Nanobody design against a PemK/MazF family toxin from Negativicoccus succinicivorans

The starting design is a nanobody (VHH) that sits against a helix near the C-terminus of its target, a type II toxin-antitoxin system PemK/MazF family toxin from Negativicoccus succinicivorans. All structures and outcomes here are computed rather than measured, so every effect on binding is a prediction that no experiment has tested.

Target sequence: MEIGEWEVWWAFVKFEDSSQIKRRPVLILGTGEIAIIAPLTSHEPRKGYVGEYELRSWQKVGLSKPSVIRLSKKGKINSKYLDCKIGVLPGGDIERIKIVMEFHQL

Starting nanobody: QVQLQESGGGLVQAGGSLRLSCAASGNILSKNQNGWYRQAPGKERELVAGINTNGVAVYADSVKGRFTISRDNAKNTVYLQMNSLKPEDTAVYYCAVLIRVGPGSRRFTQYWGQGTQVTVSS

This is the structural model for those sequences.
Amino acid sequence: MEIGEWEVWWAFVKFEDSSQIKRRPVLILGTGEIAIIAPLTSHEPRKGYVGEYELRSWQKVGLSKPSVIRLSKKGKINSKYLDCKIGVLPGGDIERIKIVMEFHQL
Amino acid sequence: QVQLQESGGGLVQAGGSLRLSCAASGNILSKNQNGWYRQAPGKERELVAGINTNGVAVYADSVKGRFTISRDNAKNTVYLQMNSLKPEDTAVYYCAVLIRVGPGSRRFTQYWGQGTQVTVSS
């Protein structure tokens, strides 16, 4: 199973406010045995929080709902918990996400 | 030595416009990412707009459509055009330059100007 940076995958991850592991979309920010990922959600962007990136290209990526990437919640997972690829971000989103992360030191 | 100097702040009526300028010593603005941050009393400093070396800009949601960041590399100057100003835009505005810690690093050192006050009266 080969994963690439800036791909969106289904993954088995723990929600920030739950002890249960759930299947949810994640953005790949780093590859390897331990992947660096940021979660996606269909919830509205949280007001007052940095790194809430509204992914308007969700259909082009292959997602079924409008989605927000929560860059402030990036974390590490073992890559064995990555399930299947949804798609890849368009270059315009990649460049904007890099800027957001760099200016917020995420 | 990085030196940044903001100018163009002041008092303006709601609905008005201001253009902030940030001059830098040397050639640092053309080679690095630049941004504008603001800090209102009692609040944390927040990113208003950022621009990378390719000219791609990002904006805080509260200013999208009203503010425009731009850069003039020949003058080594970054601008923030602020239109349709609201009282909630009242803050000290800081110019920043982000200089990569080392080649390929994802970390940056942030350098700040002294700030310029923007006050928007209702």
């Amino acid at each position: 199973m080969e994963i690439g940076e800036w791909e969106v995958w289904w993954a088995f991850v723990k929600f920030e406010d739950s002890s249960q592991i759930k299947r949810r979309p994640v953005l790949i920010l780093g590859t390897g045995e331990i992947a660096i990922i940021a979660p996606l959600t269909s919830h509205e962007p949280r007001k007052g929080y940095v790194g809430e990136y509204e992914l308007r290209s969700w259909q082009k990526v292959g997602l079924s709902k409008p989605s927000v990437i929560r860059l402030s919640k990036k974390g590490k997972i073992n890559s064995k918990y990555l399930d299947c690829k949804i798609g890849v971000l368009p270059g315009g989103d990649i460049e904007r996400i890099k800027i957001v992360m760099e200016f917020h030191q995420l | 030595q990085v030196q940044l100097q903001e100018s163009g702040g002041g008092l303006v009526q709601a609905g008005g416009s201001l253009r902030l300028s940030c001059a830098a010593s040397g050639n640092i603005l053309s080679k690095n990412q630049n941004g504008w941050y603001r800090q209102a009393p009692g609040k944390e400093r927040e990113l208003v707009a950022g621009i990378n070396t390719n000219g791609v800009a990002v904006y805080a949601d509260s200013v999208k459509g009203r503010f425009t960041i731009s850069r003039d590399n020949a003058k080594n100057t970054v601008y923030l055009q602020m239109n349709s100003l609201k009282p909630e835009d009242t803050a000290v505005y800081y110019c920043a330059v982000l200089i990569r810690v080392g080649p390929g690093s994802r970390r940056f050192t942030q350098y700040w100007g002294q700030g310029t006050q923007v006050t928007v009266s209702s």

Residues are numbered sequentially along each chain, not by an antibody scheme. The nanobody's CDR2 covers the early part of the helix: Asn52 and Asn54 hydrogen-bond to target Glu95, while Asn52, Val56 and Val58 lie against target Ile99. Further along, target Phe103 is surrounded by the binder's Gln33, Tyr37, Leu47 and Leu98, with Tyr37 also bonding to its backbone. Binder Gln33 and Phe108 meet target Glu102, and binder Gln110 reaches target Gln105. Each mutant is made from, and compared with, the current lead, which at first is this design.

Mutant 1. p.Asn52Asp ranks worse. In the lead, this CDR2 asparagine hydrogen-bonds to target Glu95 and rests on Ile99. Aspartate keeps the shape but replaces a hydrogen-bond donor with a negative charge, probably a poor neighbor for glutamate. The mutant cannot be placed reliably on the target, so its own contacts are unknown.

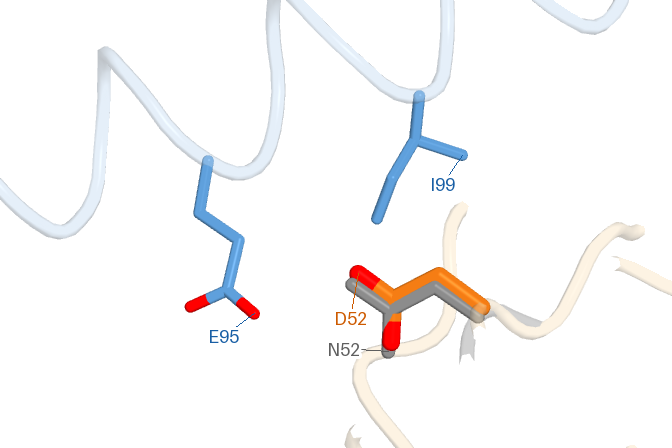
p.Asn52Asp laid onto the lead's pose by target Glu95 and Ile99, with the old side chain gray, the new one orange and target residues blue. Only one of the repeated predictions is pictured each time, with dashes for its possible hydrogen bonds; only those that persist from model to model count as bonds in the text.

Mutant 2. With p.Gln110Leu, the design ranks worse. The CDR3 glutamine lies against target Gln105 and hydrogen-bonds to it. Leucine offers similar bulk but no polar group, so it could not keep that bond. No dependable model of the complex emerges to confirm this explanation.

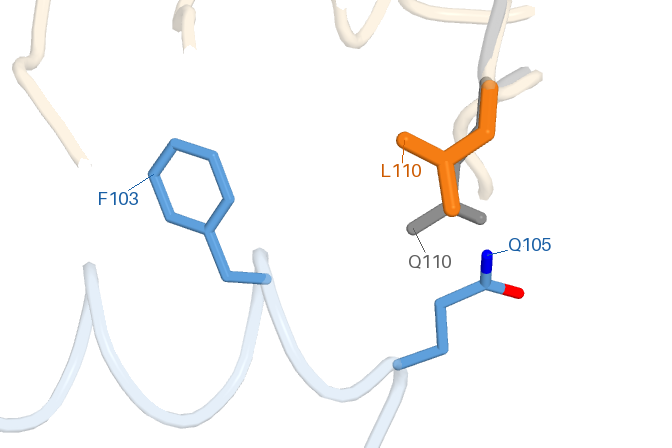
p.Gln110Leu on the lead's pose, with target Phe103 and Gln105.

Mutant 3. p.Gly35Arg ranks worse than the lead. Binder Gly35, in CDR1, only grazes target Phe103, and its lack of a side chain may be what leaves space for the ring. Arginine would put a long, charged group into that largely nonpolar space. The mutant's binding mode is uncertain.

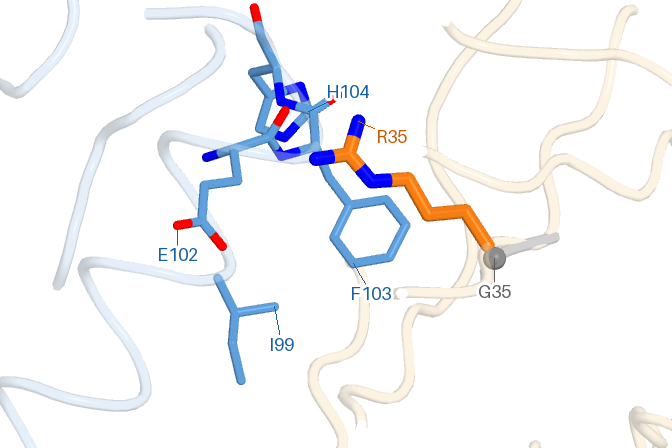
p.Gly35Arg overlaid on the lead's pose, with target Ile99, Glu102, Phe103 and His104.

Mutant 4. The design carrying p.Asn52Tyr ranks far worse. A large aromatic ring replaces the small amide that sits between target Glu95 and Ile99. Tyrosine can donate a hydrogen bond, but its hydroxyl lies much further from the backbone and would probably overshoot Glu95. The modelling settles on no clear pose.

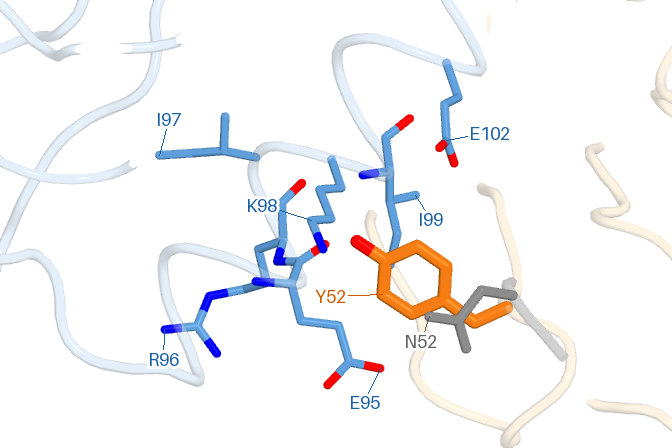
p.Asn52Tyr on the lead's pose, beside target Glu95 through Ile99 and Glu102.

Mutant 5. p.Asn52Leu also ranks far worse. Leucine is close to asparagine in size and could in principle suit target Ile99, but it has nothing to offer the carboxylate of Glu95. Although the complex is too uncertain to inspect, the result suggests that this position needs polar chemistry as well as fit.

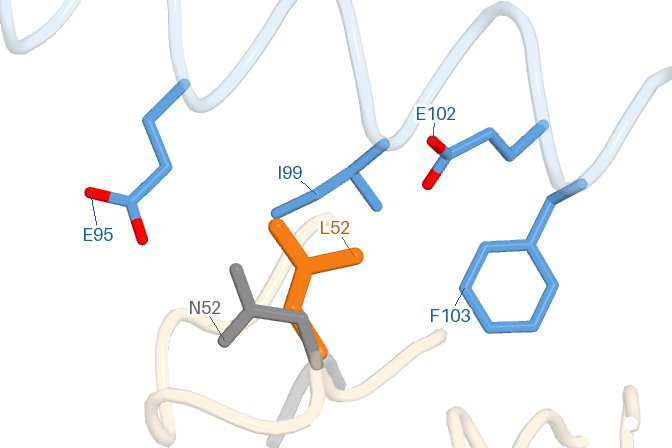
p.Asn52Leu placed in the lead's pose, with target Glu95, Ile99, Glu102 and Phe103.

Mutant 6. p.Gln110Glu ranks worse. Glutamate preserves the length of the side chain that reaches target Gln105, but it can only accept hydrogen bonds and it adds a charge. Either difference might disturb the pairing, and without a trustworthy pose the two cannot be separated.

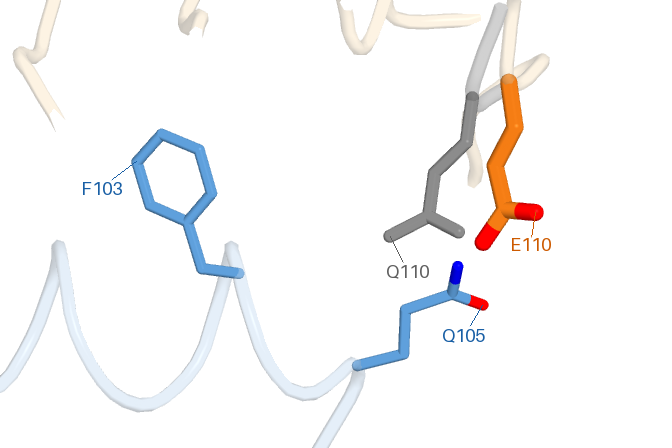
p.Gln110Glu overlaid on the lead's pose, near target Phe103 and Gln105.

Mutant 7. After p.Val58Arg, the design ranks worse. This CDR2 valine nestles against target Arg96, Ile99 and Val100. Arginine would bring a positive charge close to Arg96 and replace a compact hydrophobic contact with a long, flexible chain. Both are plausible costs, though the mutant's placement is unresolved.

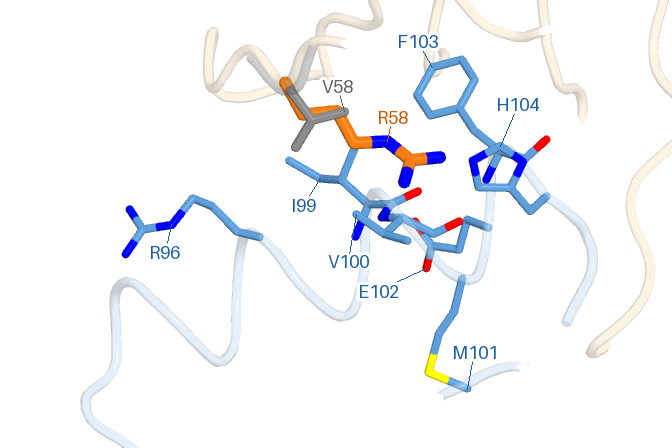
p.Val58Arg on the lead's pose, with target Arg96 and Ile99 through His104.

Mutant 8. p.Leu98Ile ranks far worse. Leu98 of the binder's CDR3 presses against target Phe103. Isoleucine is just as large and hydrophobic but branches nearer the backbone, which may spoil the fit to the ring or the set of the loop. No reliable pose is found, and the lead's contacts do not explain so large a drop.

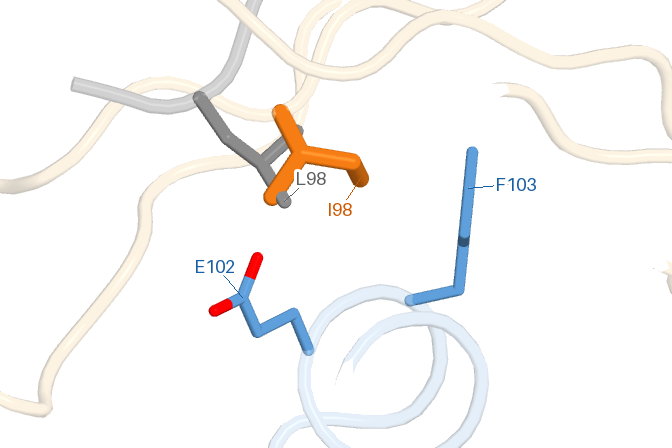
p.Leu98Ile with target Glu102 and Phe103.

Mutant 9. For p.Gly35Val, the result ranks worse. Valine is nonpolar and much smaller than arginine, yet it too leaves the complex poorly defined. Since both replacements lose ground, the likelier problem is added bulk where the glycine skims target Phe103, rather than charge alone.

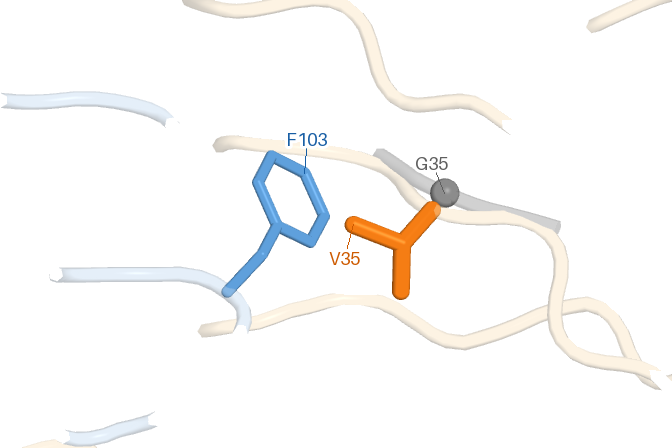
p.Gly35Val laid onto the lead's pose, next to target Phe103.

Mutant 10. p.Gly50Ile ranks far worse than the lead. This CDR2 glycine also makes only glancing contact with target Phe103. An isoleucine could fill the room the ring needs or strain the nanobody's own strand, and the uncertain model cannot tell which. A light contact is not necessarily a gap to fill.

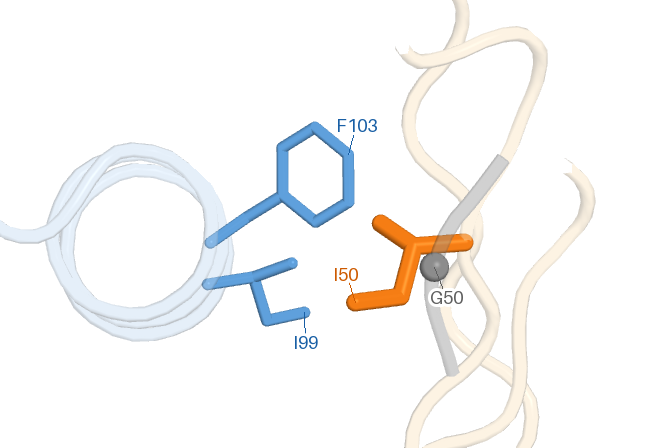
p.Gly50Ile with target Ile99 and Phe103.

Mutant 11. p.Asn52Thr ranks far worse. Threonine is small and polar, but it is branched and shorter in reach, so its hydroxyl may miss target Glu95. Once more there is no credible pose. With aspartate, tyrosine and leucine also behind, the position appears to need asparagine's combination of size, reach and a neutral donor.

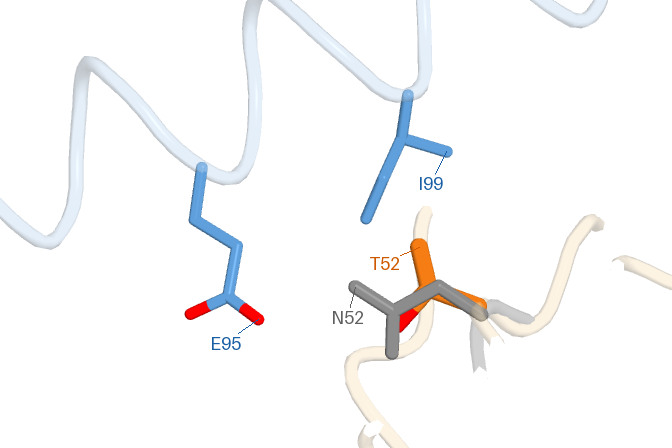
p.Asn52Thr on the lead's pose, with target Glu95 and Ile99.

Mutant 12. The change p.Gln110Tyr ranks worse. A rigid ring takes the place of the flexible amide that pairs with target Gln105, and the binding mode becomes doubtful. Hydrophobic, acidic and aromatic replacements all trail glutamine, which suggests that a neutral amide suits this edge of the starting interface.

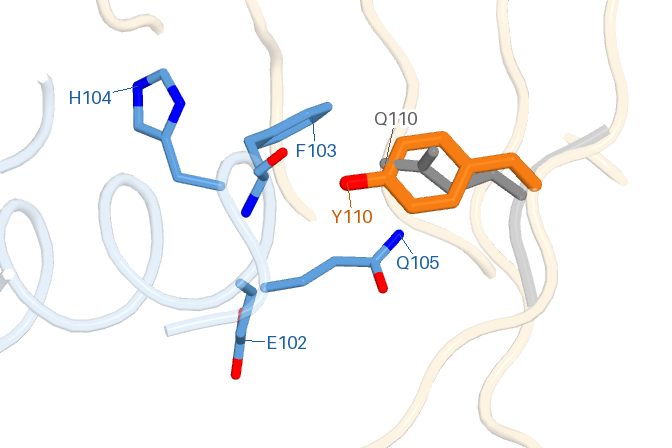
p.Gln110Tyr overlaid on the lead's pose, with target Glu102 through Gln105.

Mutant 13. p.Gln33Leu ranks better and becomes the current lead. The CDR1 glutamine hydrogen-bonds to target Glu102 and leans on Phe103; leucine gives up the bond and lies against both residues. Elsewhere, binder Arg100 gains a salt bridge to Glu102, binder Tyr37 loses its contact and backbone bond with Phe103, and binder Arg106 comes near the like charge of target Lys74. The gain may come from a more hydrophobic wall beside Phe103, with Arg100 taking over as the polar partner of Glu102.

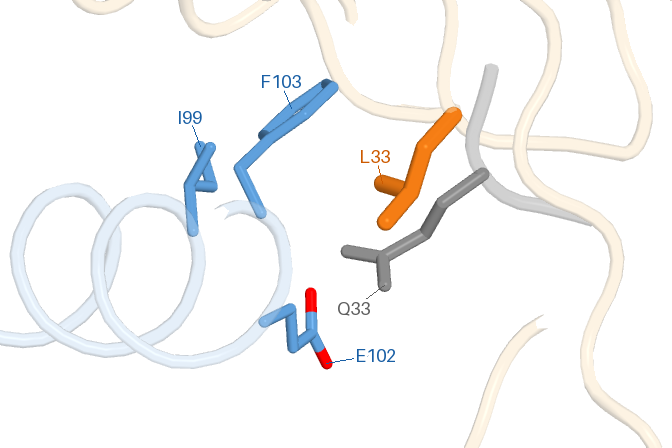
p.Gln33Leu with target Ile99, Glu102 and Phe103.

Mutant 14. p.Leu33Phe ranks far worse than the new lead. Leucine fits against target Glu102 and Phe103, whereas phenylalanine is larger and flatter. An aromatic partner for Phe103 is chemically reasonable, but there may be no room for it here. The mutant yields no convincing complex, and leucine stays.

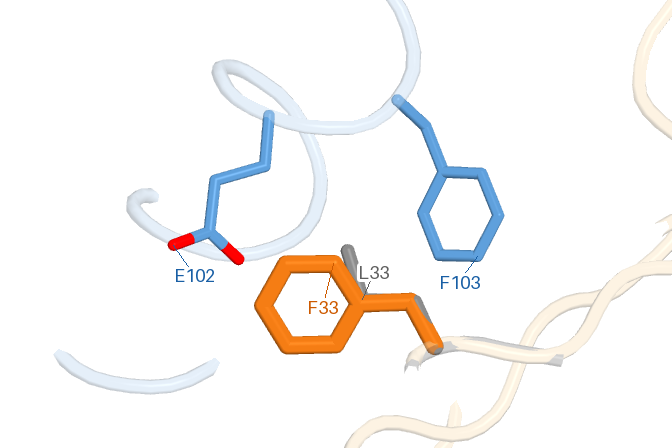
p.Leu33Phe placed in the lead's pose, by target Glu102 and Phe103.

Mutant 15. With p.Val56Phe, the design ranks better, and this change joins Leu33 in the current lead. The CDR2 valine touches target Glu95 and Ile99. Phenylalanine shifts the contact toward the start of the helix, covering Gly92, Glu95 and Arg96, while binder Tyr37 regains contact with target Phe103. Because Gly92 has no side chain, it probably leaves a flat patch where a ring can lie, flanked by the aliphatic stems of Glu95 and Arg96.

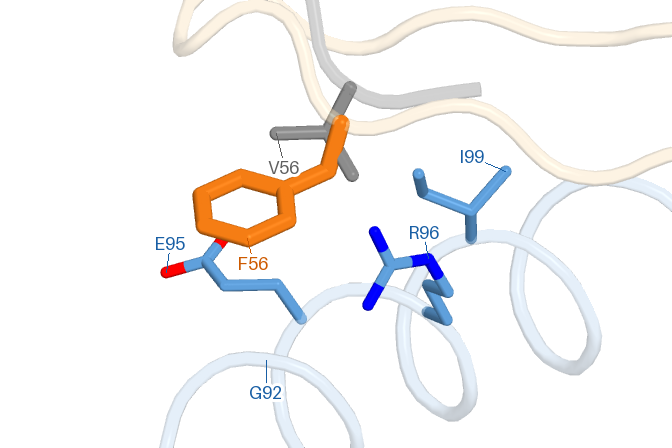
p.Val56Phe with target Gly92, Glu95, Arg96 and Ile99.

Mutant 16. p.Leu33Tyr ranks far worse. Tyrosine's hydroxyl could in principle bond to target Glu102, as the original glutamine does, but the mutant has no well-defined pose. Both aromatic replacements fall far behind leucine, so the space beside Glu102 and Phe103 seems too tight for a ring.

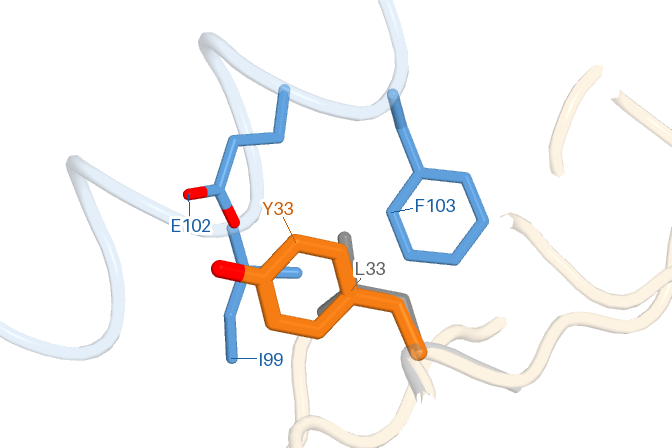
p.Leu33Tyr on the lead's pose, with target Ile99, Glu102 and Phe103.

Mutant 17. p.Asn34Met ranks better and is carried forward. At this CDR1 position, asparagine and methionine alike only brush target Phe103, so direct contact does not explain the gain. Binder Leu98 now also lies against target Glu102, and binder Arg106 is no longer close to target Lys74. Methionine may act indirectly, by adjusting how the nanobody's loops sit.

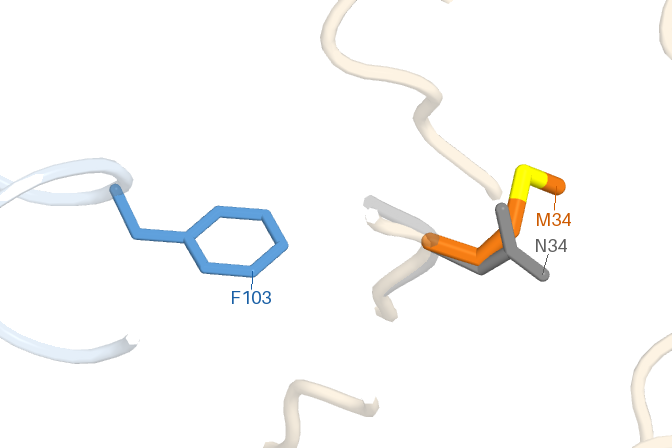
p.Asn34Met with target Phe103.

The best design overall is p.Gln33Leu + p.Asn34Met + p.Val56Phe, which ranks far better than the start and has a confidently predicted interface.

Final nanobody: QVQLQESGGGLVQAGGSLRLSCAASGNILSKNLMGWYRQAPGKERELVAGINTNGFAVYADSVKGRFTISRDNAKNTVYLQMNSLKPEDTAVYYCAVLIRVGPGSRRFTQYWGQGTQVTVSS

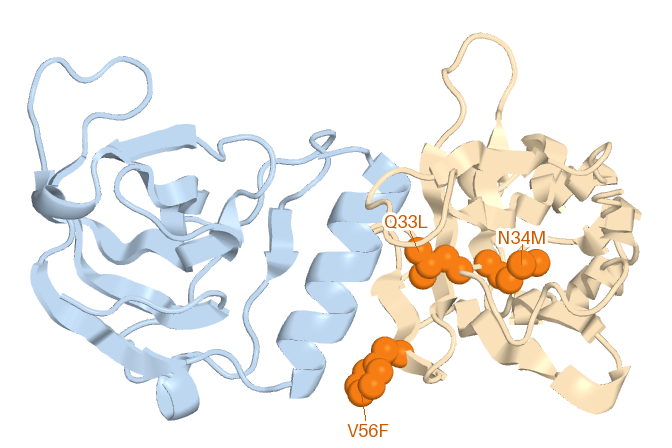
The whole final complex, with the target pale blue, the binder pale orange and the side chains that differ from the start as orange spheres.

The predictions favor a binder that follows the target helix from Gly92 to His104 and encloses Phe103 in a close-fitting, mostly hydrophobic pocket. In the final model, binder Leu33, Tyr37, Leu47 and Leu98 line that pocket, and Leu33, Leu98 and Phe108 also lie against target Glu102. Leucine is the preferred side chain at 33 and 98, and glycine at 35 and 50. Methionine is favored over asparagine at 34, probably for indirect reasons.

At the other end of the helix, the models favor neutral amides facing target Glu95, supplied by binder Asn52 and Asn54, although only Asn52 has been varied. They also favor an aromatic ring at binder position 56, over target Gly92, and a compact hydrophobic residue at 58, against target Arg96, Ile99 and Val100. Glutamine is the best of the residues tried at binder position 110, but its bond to target Gln105 is not among the final model's main contacts, so its role there is less certain.

The predictions argue against rings at binder position 33, isoleucine at 98, added bulk at either glycine and replacement of Asn52. They also discourage like charges, whether an acid facing target Glu95 or a base facing target Arg96. One such pairing is present in the final model, between binder Lys64 and target Arg56, and the effect of removing it is untested.